The target is a STAS/SEC14 domain-containing protein from Gammaproteobacteria, possibly one domain of it: MEIHQISFAKISVLRKDLAEITVYNGADIDLNMVDEIHHYLSSIFSDSFSLLINKTNAYSTQLDALIQFGTLTAIDKIAIFAPNKLAKMSAEFSASIPSSTDLNIEVFTDRDEALAWLI

The starting binder is a nanobody: QVQLQESGGGLVQAGGSLRLSCAASAAVSTFAILGWYRQAPGKERAAAAAAFGNGVMAAADSVKGRFTISRDNAKNTVYLQMNSLKPEDTAVYYCAAFRRRSDPGWYWGQGTQVTVSS

Folding the sequences together gives this model.
């Protein structure tokens, strides 16, 4: 398992087409941060890939960053692991923002269920 | 080929209101994201407000509570209601739309100037 750390997140490569992203507590995600993550993932995956977003920590996301996230086209599935009530409410709001029926996003409170869905 | 046309900009005193309109040449229901961006002198273009395909609407922190995005699907039109305007809101305002299917990508209007005098 390959792990990559950047100033605001840990990125763990779980499979040839799957990465887990854990944003550090207290981060305020802006447009450049989304671009940084996307650039890194595009450098290690040659085709489309899936994401597990680990919402164990509390963080916020700016409007421009939410919009940029909603326009990503290389991503097959996004599972959001939200282990507590606050994380779940935040995750369901965020999942609705890239709101196209074409972007396949689901929220889970159990990490193993999220991983099984990402197969 | 999608075209977006803004209107409603102009000069207004601080504390005033303006309503911007954006007419789309395609059904607004076909866009995953509809939004208003602005570019102030010497600054990068930034999102002011956006509407998403599921009906969720959001505004940047700097204008939250003052700006409201809305749409009229029957008229293929998106609106930005701007209240309690401040000189800091002076910018060129752009209507923008993102299409995920059919001719995917961003579409931009030509912009409309909003000037707020103190």
């Amino acid at each position: 398992m390959e792990i990559h750390q950047i100033s605001f997140a840990k990125i763990s490569v779980l499979r040839k087409d799957l990465a887990e992203i854990t944003v550090y507590n207290g981060a305020d995600i802006d447009l450049n941060m989304v671009d940084e993550i996307h650039h890194y993932l595009s450098s290690i995956f040659s085709d489309s890939f899936s994401l597990l977003i680990n919402k164990t920590n509390a963080y916020s996301t700016q409007l421009d960053a939410l919009i940029q996230f909603g326009t990503l086209t290389a991503i097959d599935k996004i599972a959001i692991f939200a282990p507590n009530k606050l994380a779940k409410m935040s995750a369901e709001f965020s999942a609705s923002i890239p709101s196209s029926t074409d972007l396949n996003i689901e929220v889970f409170t159990d990490r193993d269920e999220a991983l099984a869905w990402l197969i | 080929q999608v075209q977006l046309q803004e209107s409603g900009g102009g000069l207004v005193q601080a504390g005033g209101s303006l309503r911007l309109s954006c007419a789309a040449s395609a059904a607004v229901s076909t866009f995953a994201i509809l939004g208003w961006y602005r570019q102030a002198p010497g600054k990068e273009r930034a999102a002011a407000a956006a509407a998403f395909g599921n009906g969720v609407m959001a505004a940047a922190d700097s204008v939250k509570g003052r700006f409201t995005i809305s749409r009229d699907n029957a008229k293929n039109t998106v609106y930005l209601q701007m209240n309690s305007l401040k000189p800091e809101d002076t910018a060129v305002y752009y209507c923008a739309a993102f299409r995920r299917r059919s001719d995917p990508g961003w579409y931009w209007g030509q912009g409309t100037q909003v000037t707020v005098s103190s």

The site combines hydrophobic helical residues of the target (Leu63, Ile67, Phe93, Ile97) with a more polar border that includes Thr71, Ser96, Ser100, Thr101 and Asp102. Numbering runs sequentially along each chain, without an antibody scheme. Nothing here is measured: structures and effects on binding all come from a prediction model. Each mutant is built on, and compared with, the best binder so far, called the working design.

What happens with I33L in CDR1 and N54G in CDR2?

Prediction: Computed binding goes down. Ile33 only grazes target Ile67 and Thr71, whereas Asn54 rests on target Ser96 and hydrogen-bonds to its backbone. Glycine has no side chain for that bond, but the mutant cannot be placed reliably, and neither edit can be singled out.

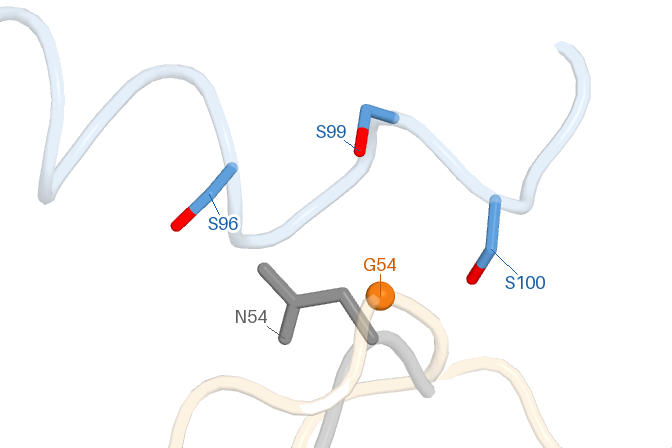
N54G near target Ser96, Ser99 and Ser100, with the old side chain gray, the new orange and the target's residues blue. These views use one predicted model apiece and draw its polar contacts as dashes; the discussion ignores those that don't recur across predictions.

How do F52Y in CDR2 and R101L in CDR3 fare together?

Prediction: The calculation disfavors them. Phe52 lies against target Ile67 and Ile97, and Arg101 forms a salt bridge with target Asp102. The edits add a hydroxyl at a greasy contact and remove a charge partner. Either could matter, and the resulting pose is uncertain.

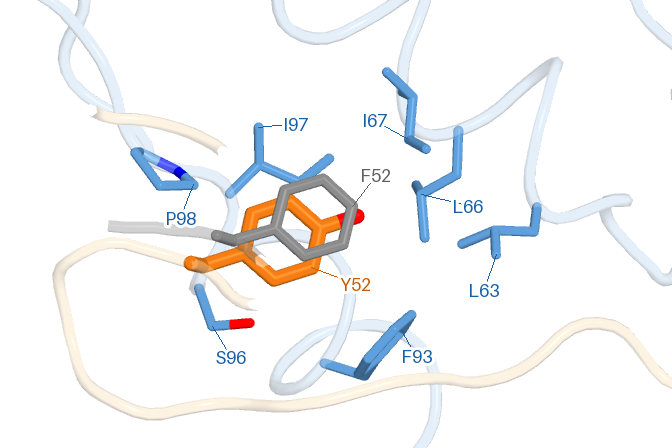
F52Y among target Leu63, Ile67, Phe93 and Ile97.

What does G53I do in CDR2?

Prediction: Predicted affinity is about unchanged. Gly53 has no lasting contact, while isoleucine reaches target Ser100. A hydrocarbon fits here but seems to gain little from a polar neighbor. The edit is not kept.

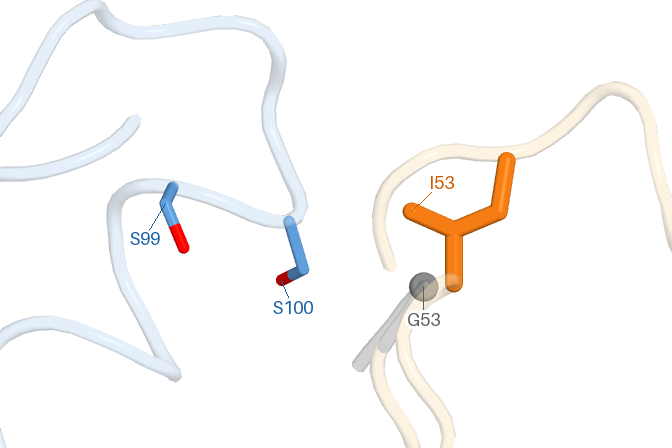
G53I beside target Ser99 and Ser100.

What follows from R100L in CDR3?

Prediction: The mutant is inferior by the score. Arg100 hydrogen-bonds to the backbone of target Gly70 and leans on target Asp102. Leucine's side chain cannot donate a hydrogen bond, which may be why no dependable pose emerges.

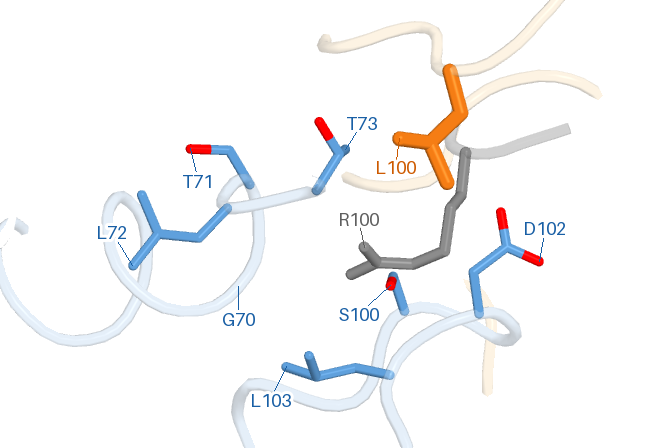
R100L near target Gly70, Thr71 and Asp102.

How does F52Y fare alone?

Prediction: Predicted affinity falls. Tyrosine's hydroxyl may be awkward where Phe52 meets target Ile67 and Ile97 in this design, though the new pose is too doubtful to tell. This edit could account for the earlier loss alongside R101L.

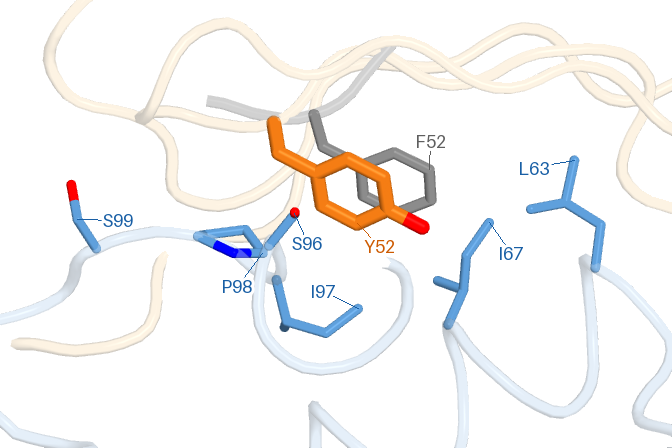
F52Y near target Leu63, Ile67 and Ile97.

What is the effect of G53S in CDR2 with R101P in CDR3?

Prediction: Computed binding goes up, and both edits enter the working design. Ser53 adds a hydrogen bond to the backbone of target Ser100. Pro101 gives up the salt bridge and only brushes target Asp102, which binder Arg100 also stops packing against. The new bond or a stiffer loop may outweigh these losses.

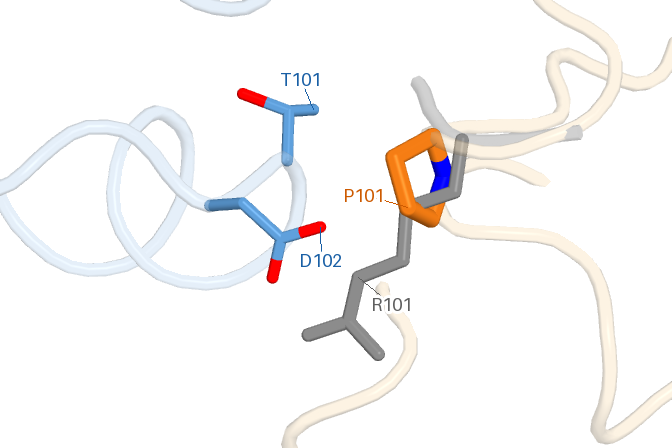
R101P beside target Thr101 and Asp102.

What about N54T in CDR2 with W106L in CDR3?

Prediction: Predicted affinity falls sharply, and the binder's position becomes unclear. Asn54 bonds to the backbone of target Ser96, and Trp106 covers target Ile67 and Thr71. Threonine has less reach and leucine much less surface, so both contacts may suffer.

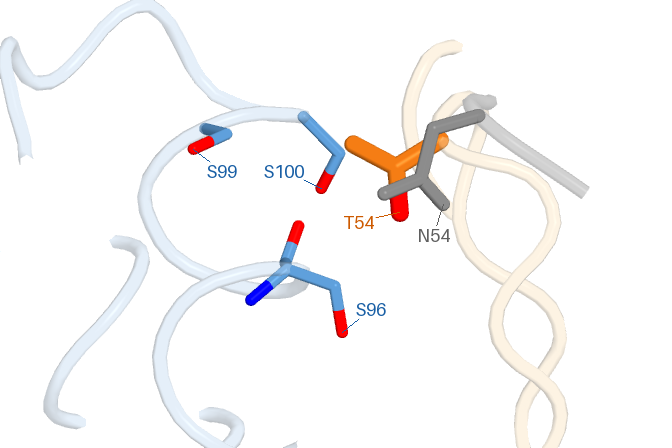
N54T, laid onto the earlier design's pose, near target Ser96, Ser99 and Ser100.

How does P101I in CDR3 compare?

Prediction: The calculation disfavors it. Proline's faint touch on target Asp102 gives way to no consistent contact, and binder Ala32 loses target Thr101. Isoleucine may change the loop's shape while offering this polar area nothing.

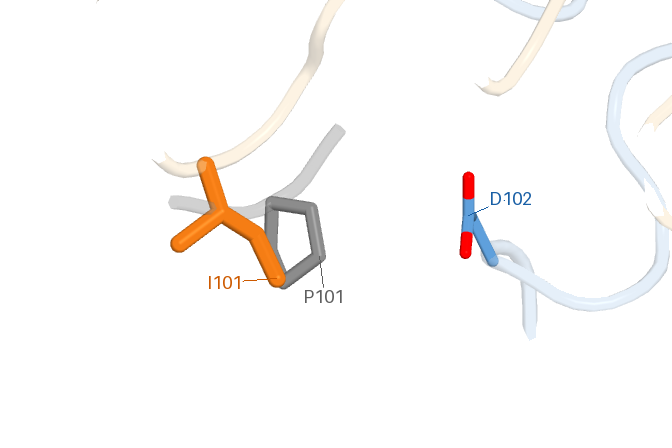
P101I near target Asp102.

What do S53R and A58L, both in CDR2, bring?

Prediction: The mutant is superior by the score and becomes the working design. Arg53 trades serine's bond to the target Ser100 backbone for a salt bridge with target Asp102. Ala58 scarcely reaches target Leu63 and Phe93, but leucine packs against both and against target Ile97. Binder Ile33 also settles on target Ile67. Charge pairing and fuller hydrophobic packing are both plausible contributors.

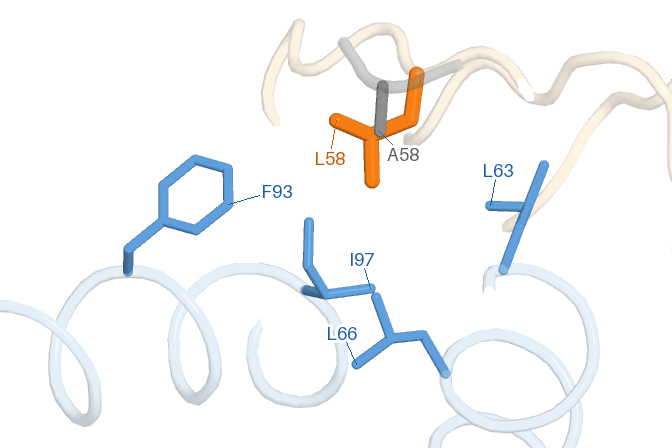
A58L among target Leu63, Leu66, Phe93 and Ile97.

What happens with F98L in CDR3?

Prediction: Computed binding goes down. Phe98 rests on target Thr71, which the smaller leucine hardly reaches. Binder Ala32 and Ile33 lose target Thr101, and binder Ala50 loses target Ile67. New contacts with target Pro98 and Ser99 apparently do not compensate.

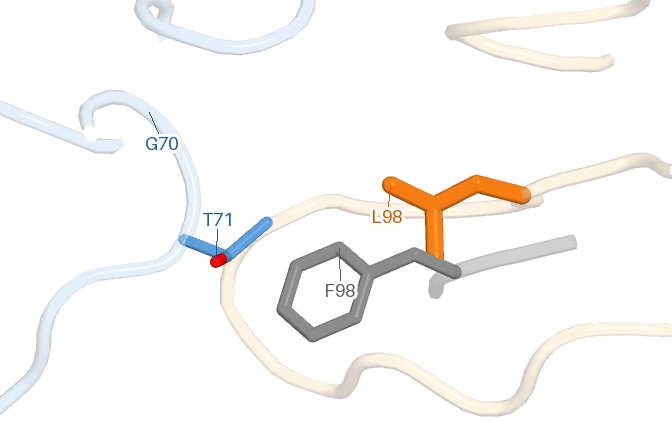
F98L beside target Gly70 and Thr71.

How do N54T and V56S in CDR2 fare?

Prediction: The mutant is far inferior by the score. Thr54 keeps asparagine's bond to the target Ser96 backbone, and Ser56, like valine, only skims target Ser96 and Ile97. These local contacts hardly explain so large a drop, although binder Ile33 and Ala50 both lose target Ile67.

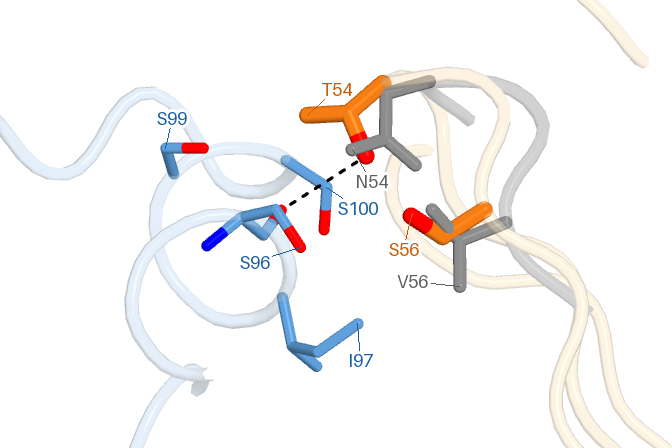
N54T and V56S near target Ser96, Ile97, Ser99 and Ser100.

What does P101R do in CDR3?

Prediction: Predicted affinity rises, and the edit joins the working design. Pro101 now simply rests on target Thr101. The restored arginine takes a different role from its original salt bridge: it hydrogen-bonds to the backbones of target Leu72 and Ile75 and packs against target Thr101 and Leu103. Its own backbone also bonds to that of target Thr101. These bonds probably outweigh some lost packing on target Ile67 and Thr71, and binder Asp61's approach to the like-charged target Asp28.

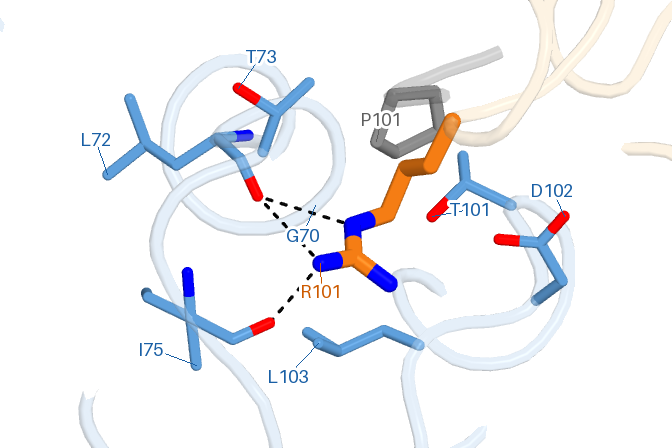
P101R among target Leu72, Ile75, Thr101 and Leu103.

What follows from I33Y in CDR1 with L58F in CDR2?

Prediction: Computed binding drops steeply. Ile33 sits against target Thr101 and Leu58 against target Leu63. Larger aromatic rings may crowd either spot, but without a trustworthy pose this remains a guess.

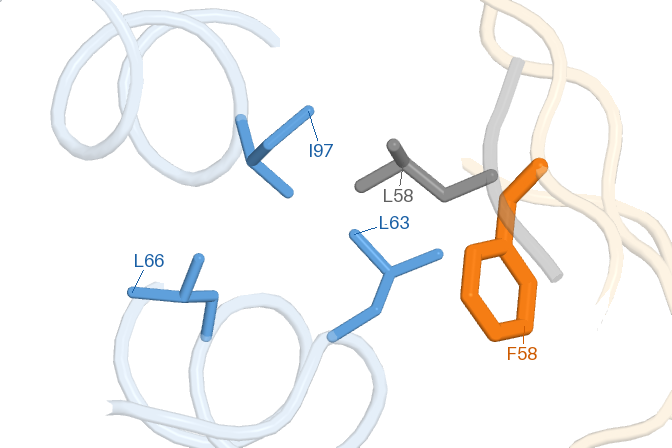
L58F near target Leu63, Leu66 and Ile97.

What about F52K in CDR2 with F98L in CDR3?

Prediction: The calculation strongly disfavors the pair and settles on no clear arrangement. Lysine replaces the ring lying on target Ile67 and Ile97, while leucine shrinks the one on target Thr71 and Thr101. Burying a charge among isoleucines is likely costly, though F98L may share the blame.

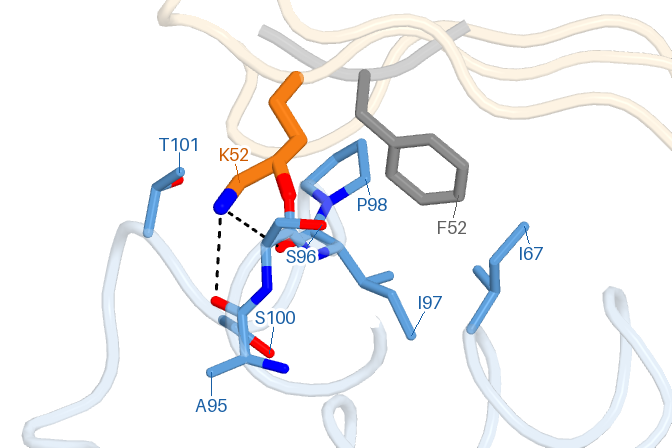
F52K near target Ile67, Ser96 and Ile97.

How does T30S in CDR1 compare?

Prediction: The score stays about level. Neither side chain makes sustained contact with the target. Binder Asp61 moves away from target Asp28 without evident benefit, and the edit is not kept.

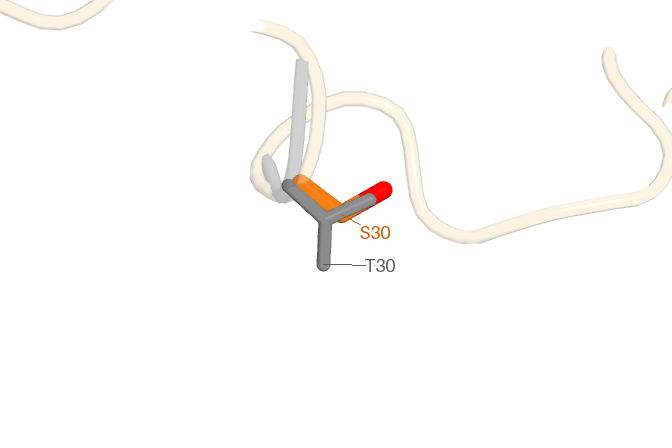
T30S, with no target residue close enough to be drawn.

What does F52Y in CDR2 do in the present working design?

Prediction: Computed binding hardly moves, so Phe52 stays. Tyrosine keeps target Ile97 but exchanges target Ile67 for Ser100. Binder Asn54 and Arg101 gain hydrogen bonds to target Ser100 and the target Asp102 backbone, respectively, perhaps offsetting lost packing. An edit disfavored earlier can thus be tolerated in a changed interface.

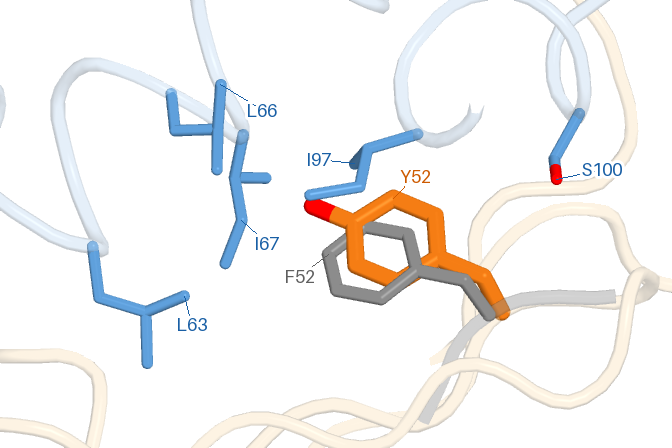
F52Y near target Ile67, Ile97 and Ser100.

And what does F98L in CDR3 do in this working design?

Prediction: Predicted affinity falls. Phe98 spans target Thr71 and Thr101, while leucine holds only Thr71. Binder Pro104 also loses target Thr73, although binder Leu58 gains target Phe93. The broader ring seems to suit this spot.

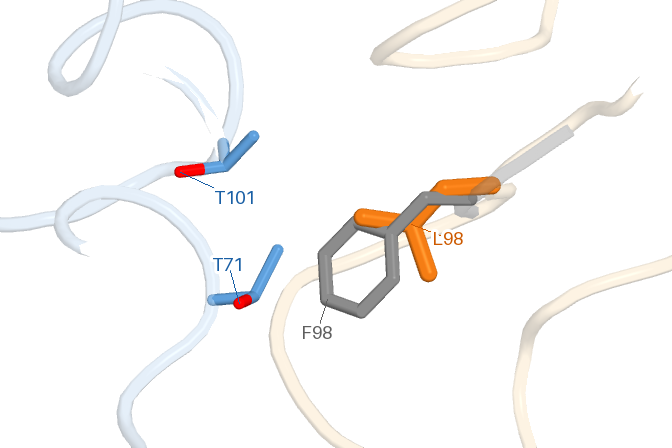
F98L beside target Thr71 and Thr101.

The best design overall is the one produced by P101R: QVQLQESGGGLVQAGGSLRLSCAASAAVSTFAILGWYRQAPGKERAAAAAAFRNGVMLAADSVKGRFTISRDNAKNTVYLQMNSLKPEDTAVYYCAAFRRRSDPGWYWGQGTQVTVSS

With Arg101 restored, it differs from the start only by G53R and A58L. It is far superior to the start by the score, and its predicted interface is moderately confident.

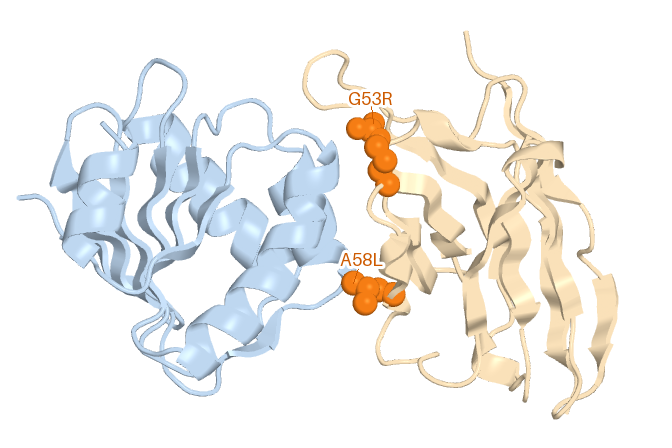
The final complex, with the target pale blue, the binder pale orange and side chains that differ from the start as orange spheres.

The predictions favor hydrophobic cover for the target's helical patch. Binder Phe52 lies on target Ile67 and Ile97, Val56 on target Phe93 and Ile97, Leu58 on target Leu63, and Trp106 on target Ile67. Framework Ala47 adds packing on target Leu63 and a backbone hydrogen bond to target Asp64. At binder position 98, phenylalanine is consistently preferred to leucine against the target's threonines.

Along the polar border, the predictions favor hydrogen-bond donors that reach the target's backbone: binder Arg53 to Ser100, Asn54 to Ser96, and Arg101 to Leu72 and Ile75. The gain from Arg53 cannot be separated from that of Leu58.

The calculations argue against leucine at binder positions 98 and 100 and isoleucine at 101, while tyrosine at 52 is neutral at best. Lysine at 52, larger rings at 33 and 58, and smaller side chains at 54, 56 and 106 also look risky, though each appears only in paired edits.